# Designing a minibinder against a Desulfobacter DUF2442 protein

The target is a DUF2442 domain-containing protein from Desulfobacter: MCANAITAKNRTSFVEPPITPCMPWRIQQLKVLPDYRLFVRFLDGVEGYVNMKQFLFSDRAGIFAKLRDLETFSRATLVYGAVTWPEELDLAPDAMYEQIKASGQWNLDG

The starting minibinder is: QPLIISPTRGYLYYEEEGEAGLKAFLKAFDKYKDEFSREDRLRAMAFMELIPEIKSEEDLEKAKKKVMSMSEEELEEAERKLRERLAQ

Co-folded model of the target and the binder:
Amino acid sequence: MCANAITAKNRTSFVEPPITPCMPWRIQQLKVLPDYRLFVRFLDGVEGYVNMKQFLFSDRAGIFAKLRDLETFSRATLVYGAVTWPEELDLAPDAMYEQIKASGQWNLDG
Amino acid sequence: QPLIISPTRGYLYYEEEGEAGLKAFLKAFDKYKDEFSREDRLRAMAFMELIPEIKSEEDLEKAKKKVMSMSEEELEEAERKLRERLAQ
């Protein structure tokens, strides 16, 4: 179920409502931690950790291998509520949400 | 299974910026499309075509289920429609 939308009816030219996210897995807060880890908190208050070291140094890292460089890893930001690195490299926020909701963490492995 | 460029990210782009957001997402998706099988790519494209109709978590799950049931011909047509729409 989406968050409830509030409609204002008394405006004269147009309505510019705030963005009302429909999905709980939009990330509100991101913090880059040592050792290829992230802390995330979602809009609904679910929070936890993403552990990427095992995945990044595995044979399956693929295009994520550039994140082995800690300077590059530390450039993680939020774009439209999802974790994103330069060149539009990102993590699926819905998969992240389900793992963190279930166990407090998402351990990516190779 | 793919960690990047999930079609649900396309929904977030659309929620923020509408069609312009989805167009930007398609550009990013195309950069990395070779990281996916042909089938996964076509289903992602078909999902993106449905994004403007998604108004709830229930709609999202229905869209995911729908694209899993589509034939290859339906998926290819959905990709063509999406690309024509967003090229405009």

Every structure and binding outcome here comes from prediction, not from measurement.

## The N-terminal loop and helix 1

Binder I4, in the N-terminal loop, lies against target I63 and F64, while binder L60, in helix 4, touches target M23 and W25. What does I4F/L60M do to target engagement? It probably strengthens it, and this design becomes the incumbent, the best so far, on which further steps build. F4 also reaches target L89, and M60 keeps the leucine's partners. The larger ring may fill the hydrophobic patch better, though neither substitution can be credited alone.

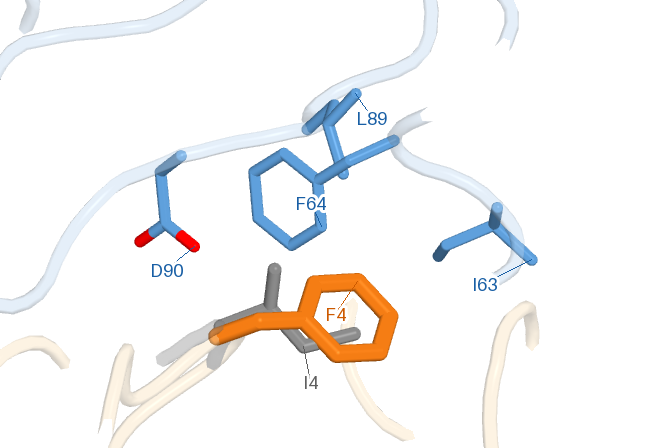
I4F beside target I63, F64, L89 and D90, with the old side chain gray, the new one orange and target residues blue. Throughout, dashed lines are the polar contacts of just the one model drawn; only those that persist from model to model count as bonds in the text.

In helix 1, binder T8 touches target W25 and hydrogen-bonds to target D94. Is T8V positive, negative or null for affinity? Null, most likely, so threonine stays. The similarly shaped valine touches both residues without the hydrogen bond, and binder E15 picks up target I19. Shape seems to matter more here than the hydroxyl.

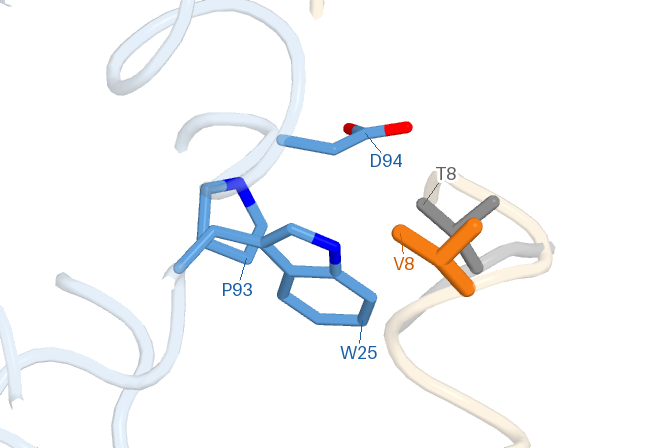
T8V with target W25, P93 and D94.

Further along helix 1, binder E16 forms a salt bridge with target R26 and rests against target Y80. Does E16P favour binding or disfavour it? The prediction strongly disfavours it, and it is dropped. The variant cannot be placed reliably on the target. Proline lacks a backbone amide hydrogen and probably distorts this helix.

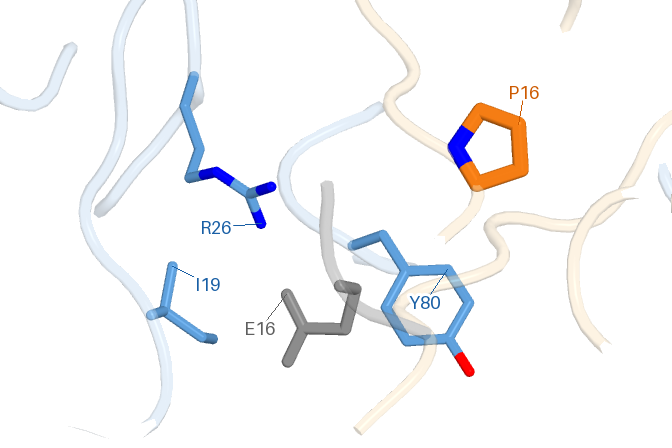
E16P, laid onto the earlier design's pose, with target I19, R26 and Y80.

## The flanking helices and the loop backbone

Binder E57, in helix 4, touches target P24. How does E57Q affect engagement? Probably not at all, and the incumbent stands. Q57 touches target M23 instead, while binder Q1 meets target A95 and binder R9 hydrogen-bonds to the backbone of target V79. With no salt bridge to lose, the charge at 57 looks dispensable.

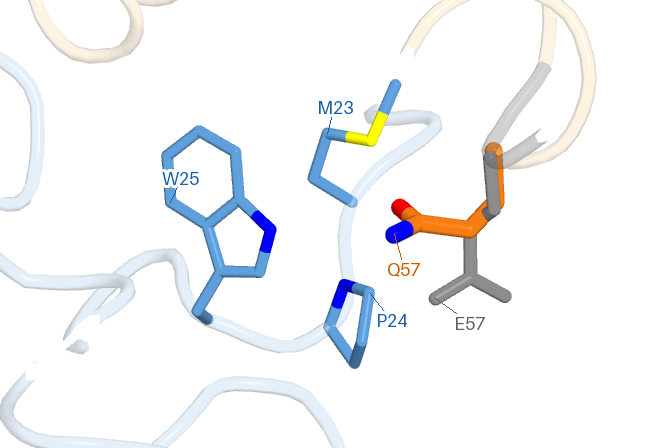
E57Q with target M23, P24 and W25.

In helix 2, binder E35 leans on target I63. How would you rate E35W for affinity? Most likely null, and it is not kept. The tryptophan covers target G62 as well as I63, but binder Y32 loses a contact with target E87. The gain and loss may cancel.

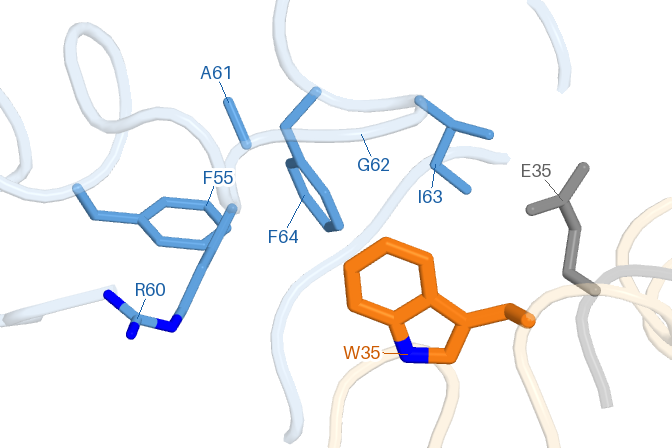
E35W near target F55, G62, I63 and F64.

Loop residue L3 of the binder shares a backbone-to-backbone hydrogen bond with target A92. Does L3M help binding or hinder it? Neither, the prediction suggests, so leucine remains. Methionine preserves the bond, which needs no particular side chain, and adds a contact with target W106 that brings no evident benefit.

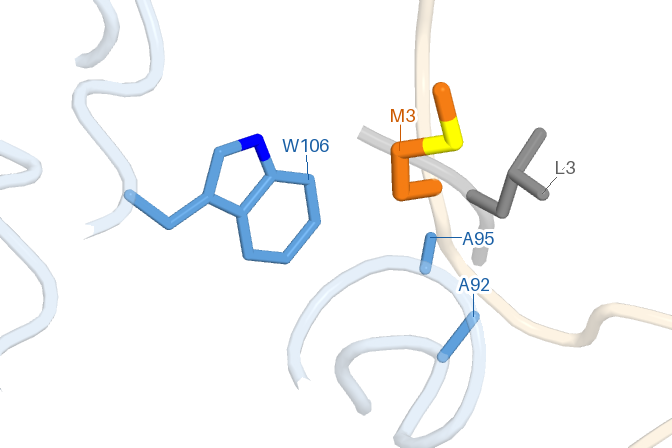
L3M with target A92, A95 and W106.

Nearby, binder I5 hydrogen-bonds through its backbone to target D90. What follows from I5P? Probably no change in engagement, and the incumbent holds. Proline only grazes D90, and the bond between binder L3 and target A92 disappears too. The contacts do not explain why these losses are tolerated.

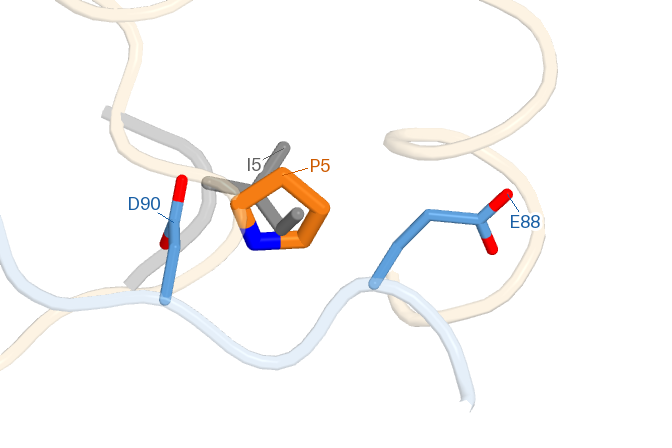
I5P with target E88 and D90.

## Around target R26, D90 and I63

Binder E16 pairs with target R26 and touches Y80, while binder A28, in helix 2, touches target E88. Is E16K/A28H positive, negative or null for affinity? Negative, most likely, and both are discarded. K16 keeps Y80 but loses the salt bridge, H28 still meets E88, and binder Y32 loses a contact with target E87. Lysine beside arginine could be repulsive, but the histidine may share the blame.

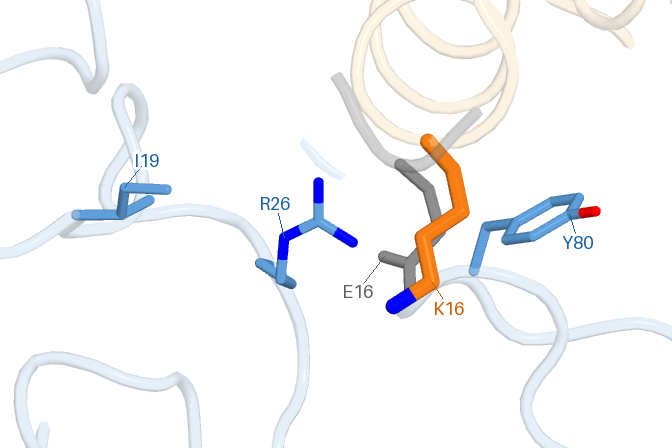
E16K with target I19, R26 and Y80.

Binder F4 sits against target I63, F64 and L89, and binder Y11, in helix 1, against target M23. Does F4L/Y11W favour binding? It is predicted to disfavour it, so the incumbent stays. L4 retains only F64. W11 spreads across target C22, M23 and W25, while binder E15 loses its contact with target P21, its hydrogen bond to the C22 backbone and its salt bridge with R26. A less filled patch, a displaced E15 or both could be responsible.

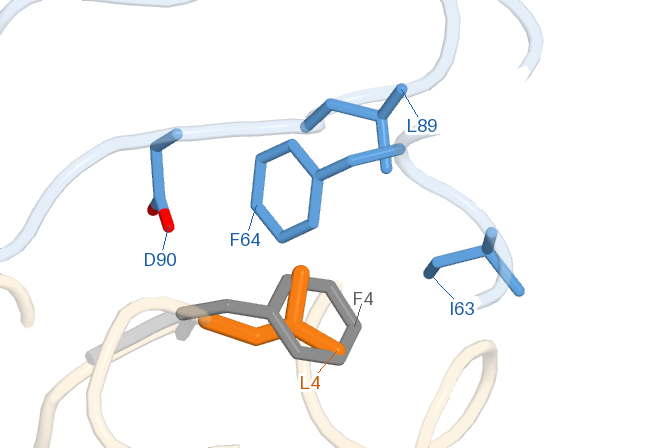
F4L with target I63, F64, L89 and D90.

What happens to engagement if E16I replaces the binder glutamate that meets target R26 and Y80? It probably weakens, and glutamate is retained. Isoleucine touches both residues but cannot form the salt bridge, and new contacts from binder L12 to target P93 and binder E15 to target I19 do not make up the difference. The lost charge pair may contribute, as may the fit of this branched side chain.

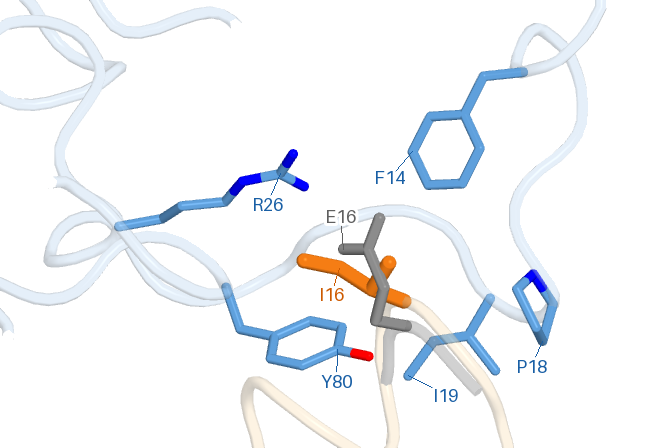
E16I near target I19, R26 and Y80.

Binder I5 has its backbone bond to target D90, and binder R9, in helix 1, touches target A82 and forms salt bridges with E88 and D90. How does I5L/R9K rate for affinity? Positive, most likely, and it becomes the incumbent. L5 keeps the backbone bond. K9 keeps A82 and D90, gives up E88 and hydrogen-bonds to target T84, while binder Y32 slips off target I63. This step alone cannot say which substitution helps.

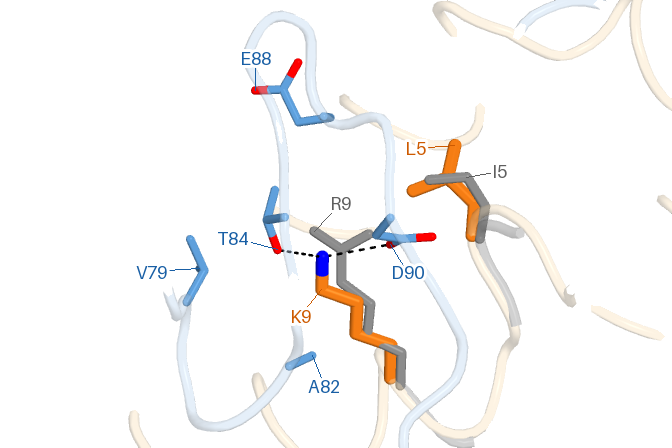
I5L and R9K with target V79, A82, T84, E88 and D90.

With binder K9 engaging target A82, T84 and D90, does the reversal K9R favour binding or disfavour it? The prediction favours it, and it is carried forward. Arginine keeps all three partners and adds a hydrogen bond to the backbone of target V79, presumably because its guanidinium group offers more donors. Binder Y32 also regains target I63. The design now differs from the one before I5L/R9K only by I5L, so leucine earns credit for that earlier predicted gain, although its contacts do not show why.

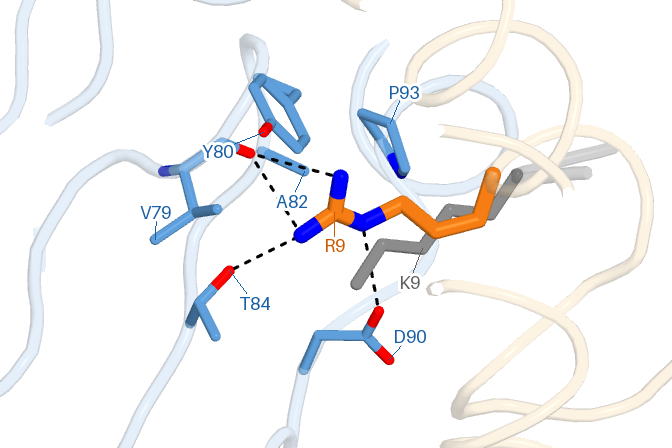
K9R with target V79, Y80, A82, T84, D90 and P93.

Binder S6, in the loop just before helix 1, only brushes target A92 and D94. What is the consequence of S6W? Probably weaker engagement, so serine stays. Tryptophan makes a fuller contact with A92, but its bulk may suit the turn into the helix poorly. The contacts themselves show no clear cause.

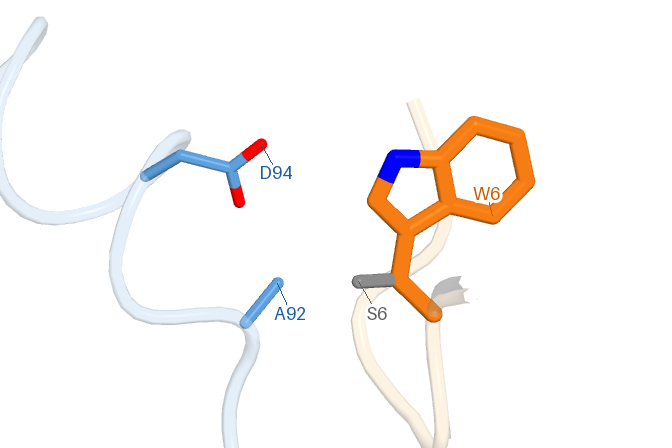
S6W with target A92 and D94.

Binder E35 still rests on target I63. Is E35Q positive, negative or null? Null for affinity, most likely, leaving the incumbent in place. Glutamine makes the same contact. Since tryptophan was also neutral, this position seems to depend little on charge or size.

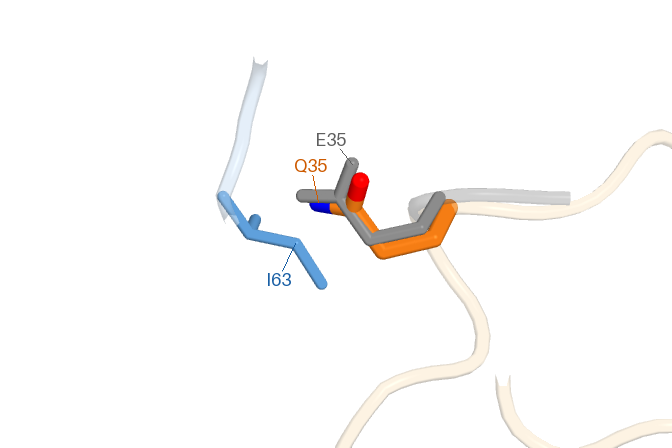
E35Q with target I63.

## Beside target W25 and Y80

Binder L12, in helix 1, lies against target W25. Does L12Q help binding or hinder it? It is predicted to help, and it joins the incumbent. Glutamine keeps W25 and hydrogen-bonds to the backbone of target Y80, though binder E16 loses some side-chain contact with target R26. Its amide probably satisfies a backbone group that leucine could not.

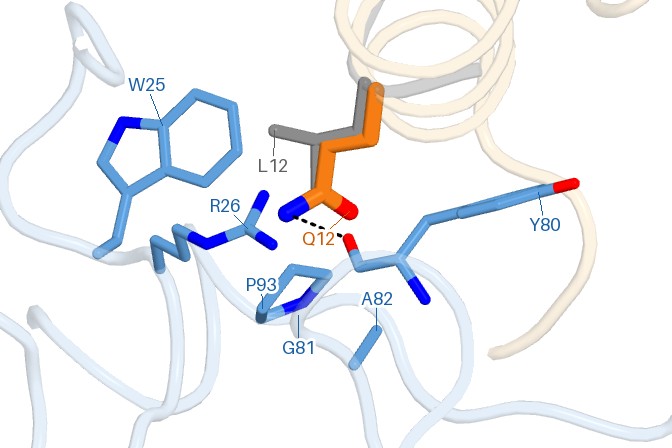
L12Q near target W25, R26, Y80 and G81.

Binder Q12 now spans target W25 and the Y80 backbone. What does Q12A do to engagement? It probably weakens it, and glutamine is kept. Alanine loses W25 and the hydrogen bond, scarcely reaching Y80. Binder R9 trades its bond to target T84 for one to the Y80 backbone, and binder F4 loses target D90. A methyl group seems too short to serve both partners.

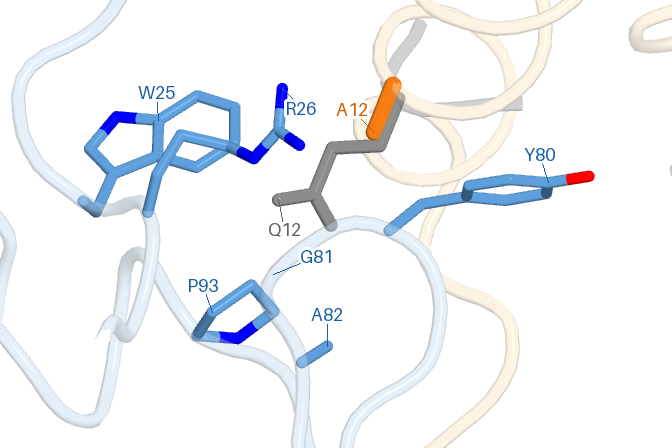
Q12A near target W25, Y80, G81 and P93.

In this incumbent, binder E16 still has its salt bridge to target R26 and its contact with Y80. How would you rate E16V for affinity? Null, most likely, so it is not adopted. Valine keeps only Y80, and binder Q12 gains a further contact with that tyrosine. The salt bridge therefore looks dispensable here. Q12, absent when isoleucine was tried, may compensate, or the smaller valine may simply fit better.

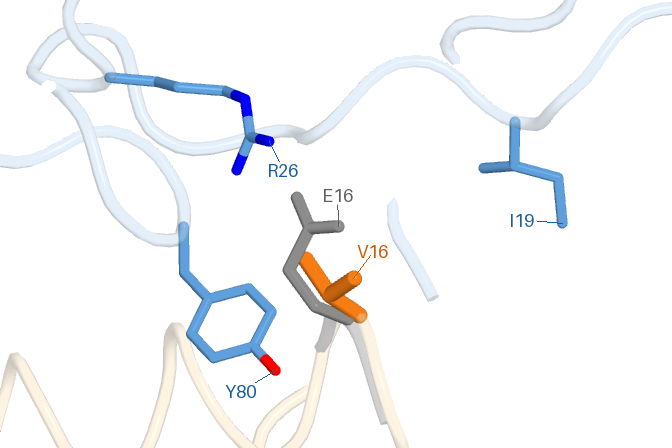
E16V with target I19, R26 and Y80.

Does Q12I, which replaces the binder's link between target W25 and the Y80 backbone, favour binding or disfavour it? The prediction strongly disfavours it, and the incumbent stands. Isoleucine touches target W25, R26 and Y80 but makes no hydrogen bond. Binder T8 loses contact with target D94, binder R9 with D90 and binder E17 with Y80. Leucine and alanine also lack the bond, so the size of this loss may reflect isoleucine's branch near the backbone shifting the helix.

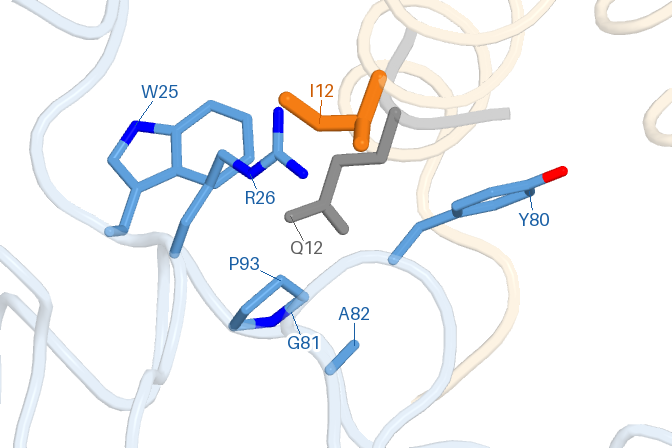
Q12I near target W25, R26, Y80 and P93.

## What the target wants

The best design carries I4F, I5L, L12Q and L60M. It is predicted to bind far better than the start, with a confidently modelled interface.

Its sequence is: QPLFLSPTRGYQYYEEEGEAGLKAFLKAFDKYKDEFSREDRLRAMAFMELIPEIKSEEDMEKAKKKVMSMSEEELEEAERKLRERLAQ

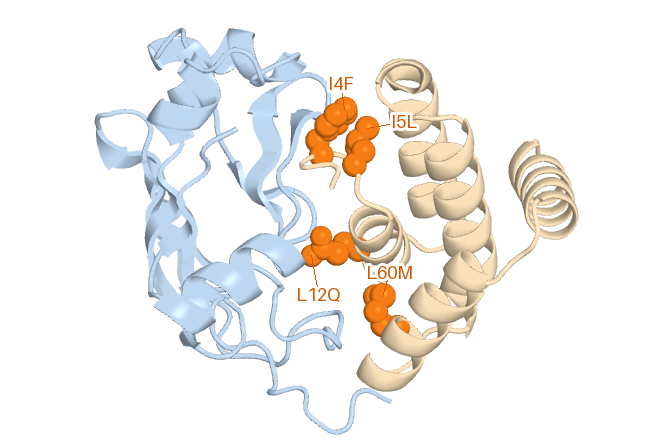
The final complex, with the target pale blue, the binder pale orange and the side chains that differ from the start as orange spheres.

The predictions favour a binder that meets the target mainly through its N-terminal loop and helix 1. In the loop, binder L3 and F4 cover the hydrophobic surface formed by target F55, I63, F64, L89 and W106, and leucine is preferred to isoleucine at 5. F4 and M60, the latter against target M23 and W25, are supported only as a pair.

In helix 1, the predictions favour long side chains that can hydrogen-bond to the target's backbone. Arginine at binder position 9 reaches target V79, T84 and D90, and glutamine at 12 links target W25 to the Y80 backbone. Binder E15 and E16 complement target R26, although valine can stand in at 16 when Q12 is present. Binder positions 3, 8, 35 and 57 tolerate the substitutions tried.

The predictions argue most strongly against proline at 16 and isoleucine at 12. They also disfavour alanine at 12, tryptophan at 6, isoleucine at 16 alongside L12, and the pairs E16K/A28H and F4L/Y11W. Touching more of this target is not enough: the favoured side chains appear to suit their partners while leaving the neighbouring contacts largely in place.